# An antibody Fv against Peptidase M15A

The surface this antibody covered on Peptidase M15A, from Bacillota, ran from a group of polar loops across several strands to the edge of a helix. All structures and binding effects described here were computed, and none was measured.

Target sequence: MNNIQISKNFKLKEFQCGDGGYQVRLDSQVLKKLQELREQTGRPVLINSGYRTPSYNQQVGGSPRSQHLLGKAADIMVPGMELESLARVAEGIGFGGIGIYRTFIHVDVRSEKVRWKG

Starting Fv: VH: EVQLQQSGPGLVKPSQTLSLTCAISGDSVSTGGMAWNWIRQSPSRGLEWLGRTVYKLKWQNDYAVSVKSRITINPDTSKNQFSLQLNSVTPEDTAVYYCARETPESGIDGGNHALGVWGQGTMVTVSS VL: QAVVTQPASVSGSPGQSITISCTGTSSNIGEYYQVSWYQQHPGKAPKLIIYENKYRASGISYRFSGSKSGNTASLTISGLQAEDEANYYCSSYDGEISFGGGTKVTVL

Computed backbone of the complex, before any changes:
């Protein structure tokens, strides 16, 4: 389910909630910017987390105001690329929120520029 | 309203284990993603973060490098509290000890590490 | 290990504005780091006043504001009042929470 190509390099299933269900929400600006990021890096972009249901978000310790609840965020990695370098590419693409975690970065399309380390 | 009430002995002999407990009202220690912290304060070292425990699908603990070999933080869901054990204490461990909860109002997944609720503090003296 | 630095003391007269700095490096205060500020009166636990560089904690007066530029965070207290006399601490996170050494604010 959700095995649908939605851009050149992404399927809808990659963004579904990680709770074992099939619920998914995805803002078109997230998809557009992630496709641009894929093209600029020239490397596969792994989606570690996309949409989260409210109950799943609470379980994984997500913010009650998390952009993942709205389908406006993704946690991503690019194998072989340093996280700070990936964050700089995401900055150039214009993601509003960018957080650097131990093994991935968070990107989102909030209107205010926010940067953090997780 | 969330409140943190500390308990434990105020005098500990060198080489013994310091044990403190923080009781929680108005929240649950097992609330997903809510981090429960221990901090201490002394005139010579100021405020020092010691560690935290948080439930994220399972219990996860993070400890300050300076005490990592001697510290344990344990949640107790049945009593709705969490504890600090610091082994092999010396006079350098003399401080006021605080428990604290991170603020839930962050727009940042995984928390912003801002300590929004504090216990009253427990003065612990390590002396013969 | 990097240390965040605060002035030891700052003073002001009632009604004035004062600013407390918290200075570090790109590895602890820079763009990807969040700063919190705490107020501590003698004999009391610290109290969170600013989180995420600039947002006031619940119940905190609008006289308190936070900002960050480069590797320096600032806490500004406007309309200084006698009750603002306290110690103020900044903190940041890079795998551990690190506190500044504190700034004693004296109201003249």
């Amino acid at each position: 389910m959700n095995n649908i190509q939605i851009s050149k390099n992404f399927k809808l299933k990659e963004f579904q909630c990680g709770d074992g269900g099939y619920q998914v929400r995805l803002d078109s600006q997230v998809l557009k910017k992630l496709q641009e990021l894929r093209e600029q890096t020239g490397r596969p972009v792994l989606i570690n987390s996309g949409y989260r249901t409210p109950s799943y978000n609470q379980q994984v310790g997500g913010s009650p105001r998390s952009q993942h609840l709205l389908g406006k965020a993704a946690d991503i990695m690019v194998p072989g690329m340093e996280l700070e370098s990936l964050a700089r590419v995401a900055e150039g693409i214009g993601f509003g929120g960018i957080g650097i975690y131990r093994t991935f970065i968070h990107v989102d399309v909030r209107s205010e520029k926010v940067r953090w380390k997780g | 309203e969330v409140q943190l009430q500390q308990s434990g002995p105020g005098l500990v002999k060198p080489s013994q284990t310091l044990s403190l407990t923080c009781a929680i009202s108005g929240d649950s220690v097992s609330t997903g993603g809510m981090a429960w912290n221990w901090i201490r304060q002394s005139p010579s070292r100021g405020l020092e973060w010691l560690g935290r425990t948080v439930y994220k699908l399972k219990w996860q603990n993070d400890y300050a490098v300076s005490v990592k070999s001697r510290i344990t933080i344990n949640p107790d869901t049945s009593k709705n509290q969490f504890s600090l054990q610091l082994n092999s204490v010396t006079p350098e461990d003399t401080a006021v000890y605080y428990c604290a909860r991170e603020t839930p109002e962050s727009g940042i997944d995984g928390g912003n590490h801002a300590l929004g609720v504090w216990g009253q503090g427990t003065m612990v003296t390590v002396s013969s | 290990q990097a240390v965040v630095t605060q002035p030891a003391s700052v003073s002001g007269s009632p009604g004035q504005s004062i600013t407390i700095s918290c200075t570090g490096t790109s590895s602890n205060i820079g763009e990807y780091y969040q700063v919190s500020w705490y107020q501590q009166h003698p004999g009391k636990a610290p109290k969170l006043i600013i989180y995420e560089n600039k947002y006031r904690a619940s119940g905190i007066s609008y006289r308190f504001s936070g900002s960050k530029s480069g590797n320096t965070a600032s806490l500004t207290i406007s309309g200084l009042q006698a009750e603002d006399e306290a110690n103020y601490y900044c903190s940041s996170y890079d795998g551990e929470i690190s506190f500044g050494g504190g700034t004693k604010v004296t109201v003249l």

Numbering is sequential along each chain. Antibody residues are marked heavy or light, and the rest are the target's. Each candidate was built on the template, the best design up to that point, and compared with it.

## CDR-L1 and the strands

Heavy E105D/light Y32L was expected to weaken the complex greatly, and no reliable pose emerged. Heavy Glu105, in CDR-H3, had only grazed Arg65. Light Tyr32, in CDR-L1, had lain against Glu91, Ile98, Ile100, Arg115, Trp116 and Lys117, hydrogen-bonding to Glu91 and pairing backbones with Lys117. Leucine lacks the ring and hydroxyl, a plausible cause, though the two changes were not separated.

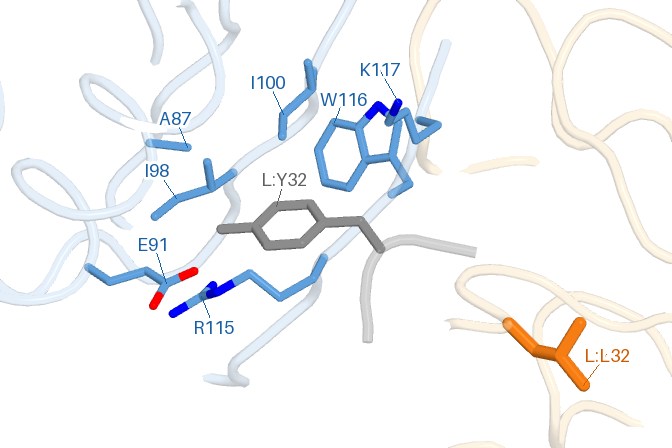
Light Y32L on the template's pose near Glu91, Ile98 and Ile100, with the old side chain gray, the new one orange and target residues blue. Here and below, any dashes link polar atoms that lie close in one sampled model; some don't hold up in repeat predictions, and the text doesn't count them.

For light Y32H/Y33R, the prediction was strongly unfavorable, with no dependable pose. Light Tyr33 had rested against Lys117 and hydrogen-bonded to it. Arginine may have brought two positive charges together there, while histidine shortened the neighboring side chain.

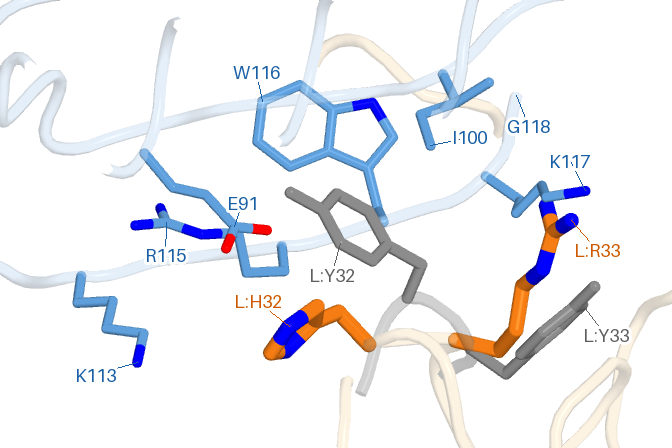
Light Y32H/Y33R overlaid on the template's pose, near Glu91, Trp116 and Lys117.

With light Y32H alone, the target was predicted to be engaged less well, and the pose stayed uncertain. A smaller, more polar ring apparently could not both cover the isoleucines and reach Glu91. The milder loss suggested that arginine had added to the previous one.

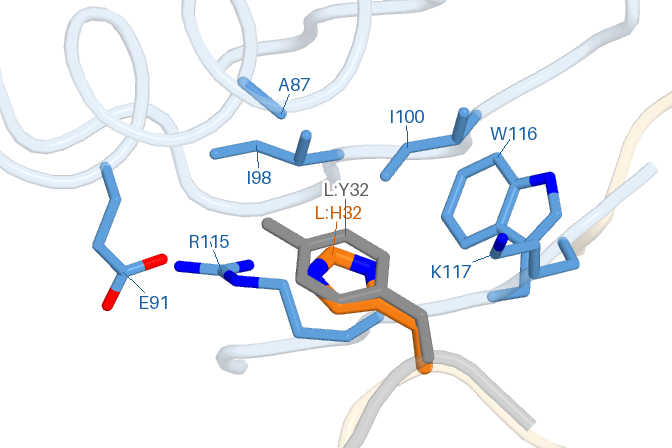
Light Y32H beside Glu91, Ile98 and Ile100.

## CDR-H3 and the edge of CDR-L1

The modelled interface of heavy I108T/light E31D was better, and this candidate became the template. Heavy Thr108 lay against Trp116, as isoleucine had. Light Asp31 kept its contact with Arg115 and gave up both a salt bridge to Lys113 and an approach to the like-charged Glu91.

Nearby, heavy Asp109 settled against Ser66 and His106 and nearer Asp108, losing its Arg52 salt bridge and Gly62 contact, while heavy Ser106 lost its bond to Ser63. Relief of repulsion at Glu91 may have helped, but neither change could be credited alone.

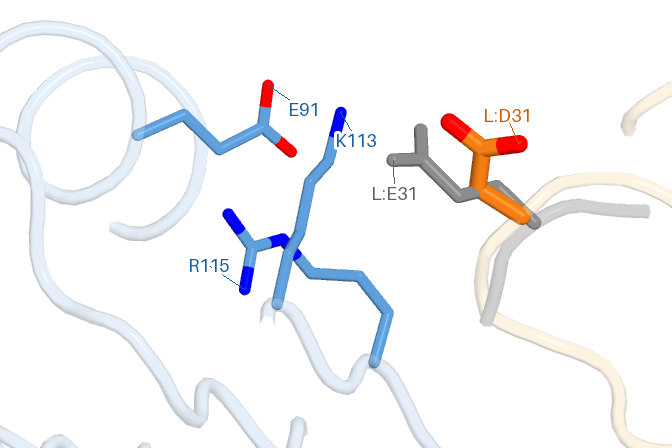
Light E31D with Glu91, Lys113 and Arg115.

Heavy G107W had essentially no predicted effect and was not kept. The CDR-H3 backbone still hydrogen-bonded to Arg110, and the indole lay against Arg65. There was evidently room for a ring, but the added contact brought no clear gain.

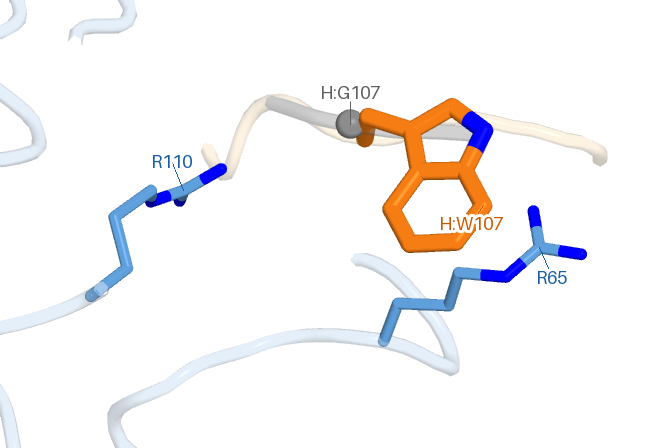
Heavy G107W with Arg65 and Arg110.

## The patch around Glu91 and Ile100

Light Y32P was expected to weaken the complex severely and gave no trustworthy pose. Proline removes the aromatic ring and the backbone NH, so it probably compromised both the packing and the pairing with Lys117.

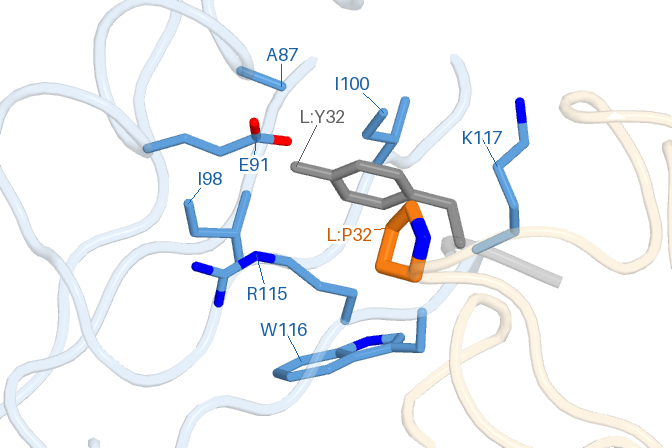
Light Y32P placed on the template's pose, near Ile100, Trp116 and Lys117.

The computed verdict on light Y32G/Y55H was neutral, and the template stayed. Light Gly32 lost the tyrosine's contacts and paired backbones with Arg115, while light His55, in CDR-L2, lost a marginal contact with Glu112.

The pose shifted: heavy Thr108 bonded to the Arg65 backbone, heavy Asp109 took over the Arg110 bond from heavy Gly107, and light Asp31 met Lys113 as light Tyr33 stopped lying against Lys117. Glycine's flexibility may have allowed a different fit that offset the missing ring.

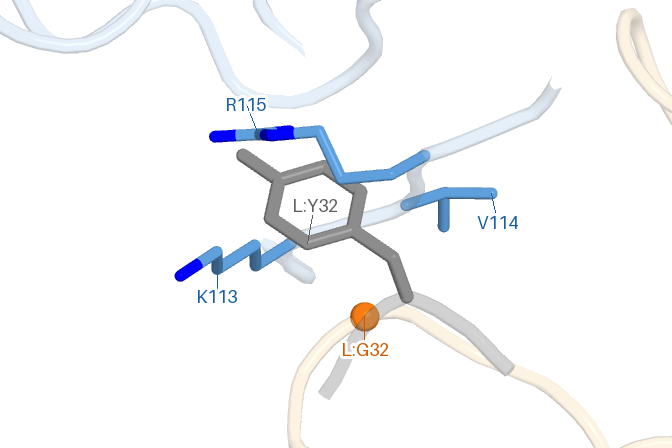
Light Y32G near Lys113, Val114 and Arg115, with the old binder laid onto the new pose.

With heavy H113P/light Y32E, predicted engagement was far poorer and no pose was convincing. Heavy His113, in CDR-H3, had only brushed Lys117 and Gly118. Glutamate would put a negative charge near Glu91 and the isoleucines, although proline could also have distorted the heavy loop.

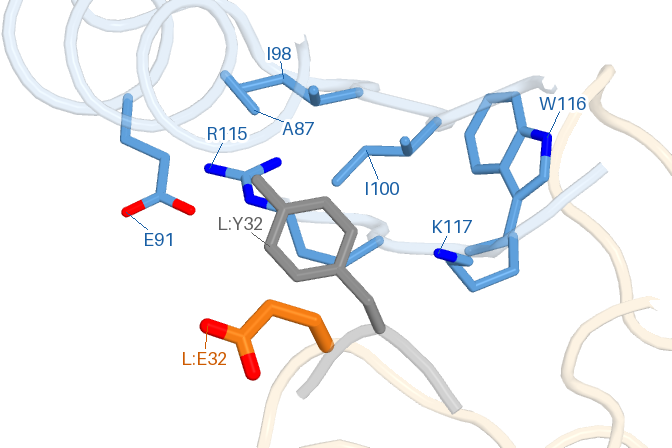
Light Y32E set on the template's pose, near Glu91, Ile98 and Ile100.

The modelled interface of light Y32V/Y33R was much worse, without a settled pose. Valine was probably too short to span the tyrosine's patch, and arginine again replaced a ring beside the positive Lys117.

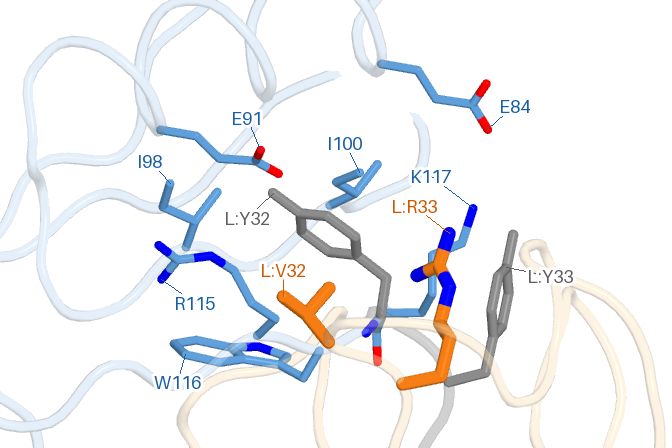
Light Y32V/Y33R superposed on the template's pose, near Glu91, Ile100 and Lys117.

Light Y32I was strongly unfavorable in the prediction and yielded no reliable pose. As a single change, it suggested that hydrophobicity was not enough: a branched side chain offers neither a flat face nor a hydroxyl for Glu91.

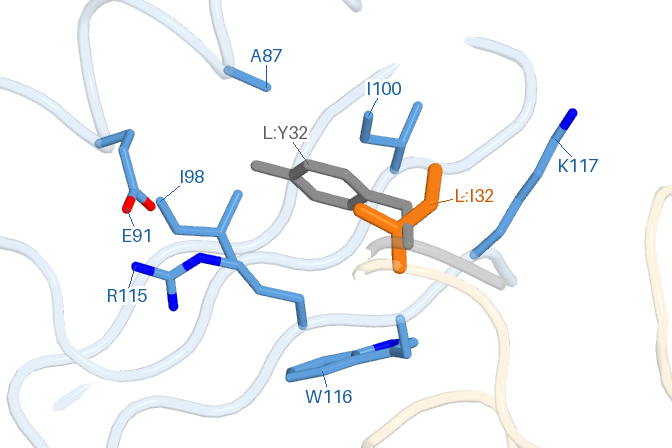
Light Y32I among Glu91, Ile98, Ile100 and Trp116.

## The polar site and the surroundings of Lys117

Heavy D109Y/light D94L was expected to weaken the complex greatly. Heavy Asp109 had hydrogen-bonded to Ser66 and, through its backbone, to Tyr101, while lying against His106. Tyrosine lay against Val114 and Trp116 instead. In CDR-L3, leucine lost the salt bridge from light Asp94 to Lys117. Either lost carboxylate could have accounted for the decline.

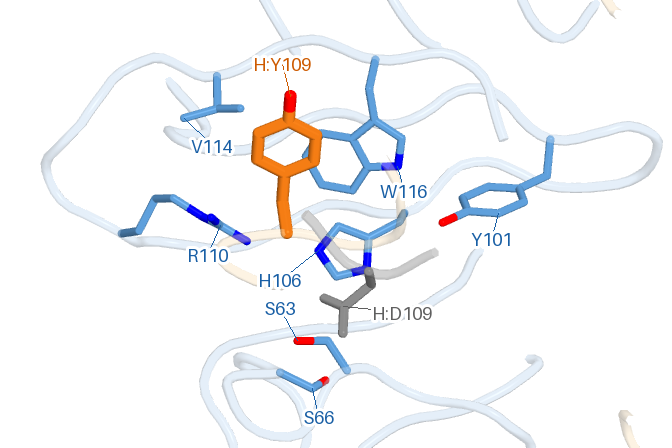
Heavy D109Y with Ser66, His106, Val114 and Trp116.

For light Y32K, the computed call was unfavorable. Of the tyrosine's partners, lysine kept only Ile100 and formed no salt bridge with Glu91. Heavy Gly107 and heavy Thr108 found hydrogen bonds to Arg65, and the latter also to Gln67, but the Arg110 bond was lost. These gains apparently did not replace the ring.

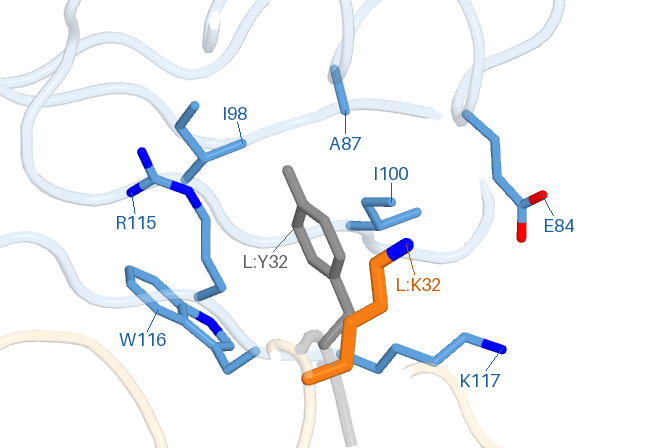
Light Y32K near Ile98, Ile100 and Lys117.

With light Y33K/D94S, the target was predicted to be engaged far less well, and no credible pose was found. Both original residues had contacted Lys117. Adding a positive charge while removing a salt-bridging aspartate probably made the antibody less welcoming to that lysine.

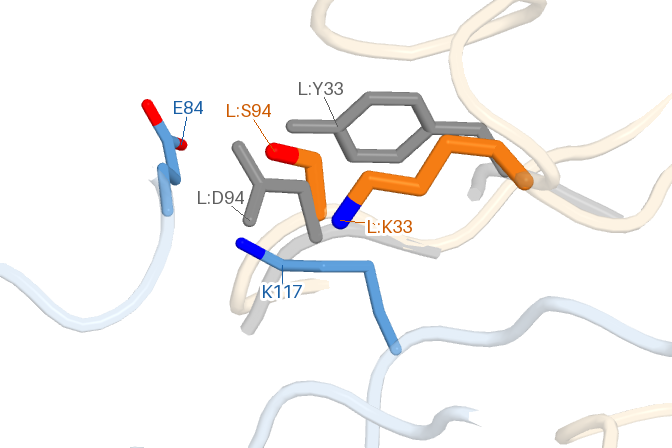
Light Y33K/D94S laid onto the template's pose, with Glu84 and Lys117.

## The heavy loops and the ends of the interface

The modelled interface of heavy G32A/G107Y was better, and both changes entered the template. Heavy Ala32, in CDR-H1, only skimmed Gln58 through Gly61. Heavy Tyr107 kept the backbone bond to Arg110 and lay against Arg65 as tryptophan had, but also hydrogen-bonded to it. Light Tyr93 gained contact with Lys117. The extra bond may have mattered, though alanine's share was unknown.

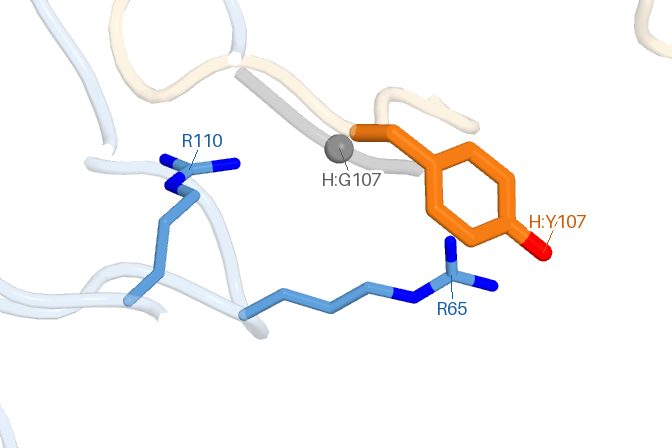
Heavy G107Y with Arg65 and Arg110.

Light Y33E was favorable in the prediction and was carried forward. A salt bridge to Lys117 replaced the tyrosine's hydrogen bond and packing, and light Asp94 also came to rest against that lysine. This single change suggested that complementary charge served better here than a ring.

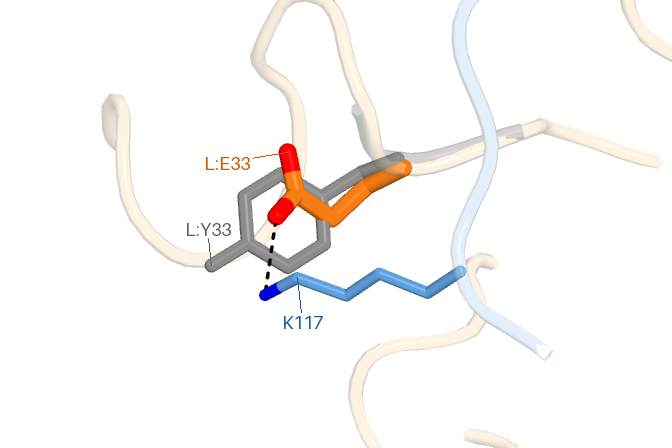
Light Y33E beside Lys117.

Heavy G110H/light E33Q was expected to weaken the complex. Neutral glutamine lost the salt bridge and hardly reached Lys117. In CDR-H3, histidine leaned on Tyr101 in place of glycine's backbone hydrogen bond. Heavy Asp109 moved from Ser66, Gln67 and Asp108 toward Arg52, Ser63 and the like-charged Asp75. Either the lost charge or the rearranged loop could have been responsible.

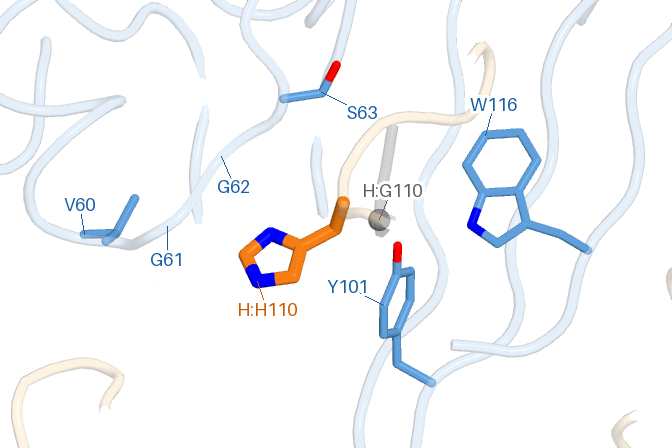
Heavy G110H near Gly61, Ser63 and Tyr101.

The computed verdict on heavy E102K was favorable, and it joined the template. Neither residue at this CDR-H3 position held a steady contact with the target. Heavy His113 gained a bond to the Lys117 backbone and contact with Gly118, while heavy Gly110 lost its bond to Tyr101. The contacts did not explain the gain directly, though the loop may have been reshaped.

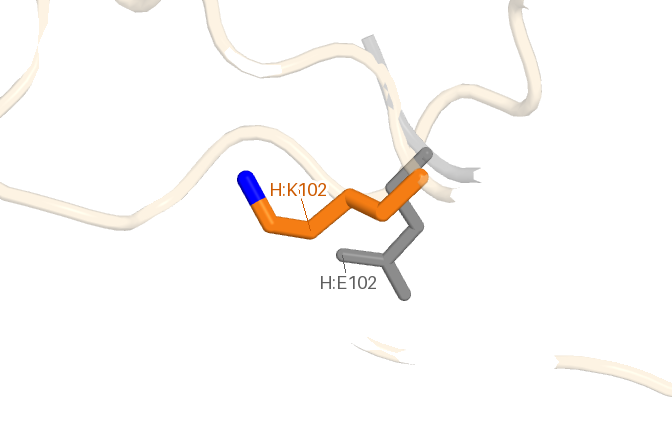
Heavy E102K, with no target residue close enough to be drawn.

## The whole interface

The best design carried heavy G32A/E102K/G107Y/I108T and light E31D/Y33E. It was predicted to bind far better than the starting Fv, with a confidently modelled interface.

Final Fv: VH: EVQLQQSGPGLVKPSQTLSLTCAISGDSVSTAGMAWNWIRQSPSRGLEWLGRTVYKLKWQNDYAVSVKSRITINPDTSKNQFSLQLNSVTPEDTAVYYCARKTPESYTDGGNHALGVWGQGTMVTVSS VL: QAVVTQPASVSGSPGQSITISCTGTSSNIGDYEQVSWYQQHPGKAPKLIIYENKYRASGISYRFSGSKSGNTASLTISGLQAEDEANYYCSSYDGEISFGGGTKVTVL

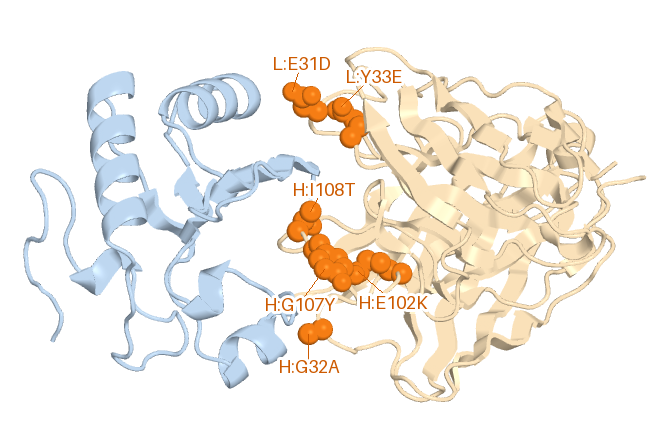
The final complex, with the target pale blue, the binder pale orange and side chains that differ from the start as orange spheres.

The predictions favored tyrosine at light 32, covering Ile98, Ile100 and the Arg115 to Lys117 strand while bonding to Glu91. Only glycine, with a second change and a shifted pose, kept level. Around Lys117 they favored acids at light 33 and light 94, and candidates with a basic residue at light 33 fared badly. The shorter aspartate at light 31 was retained against Arg115.

In CDR-H3, the favored design placed tyrosine at heavy 107 against Arg65, threonine at heavy 108 on Trp116, and aspartate at heavy 109 among Ser66, His106 and Arg110. Heavy 102 preferred lysine to glutamate despite making no steady contact. Rings at heavy 109 or heavy 110, each tried only with another change, appeared best avoided, as did removing the negative charge around Lys117.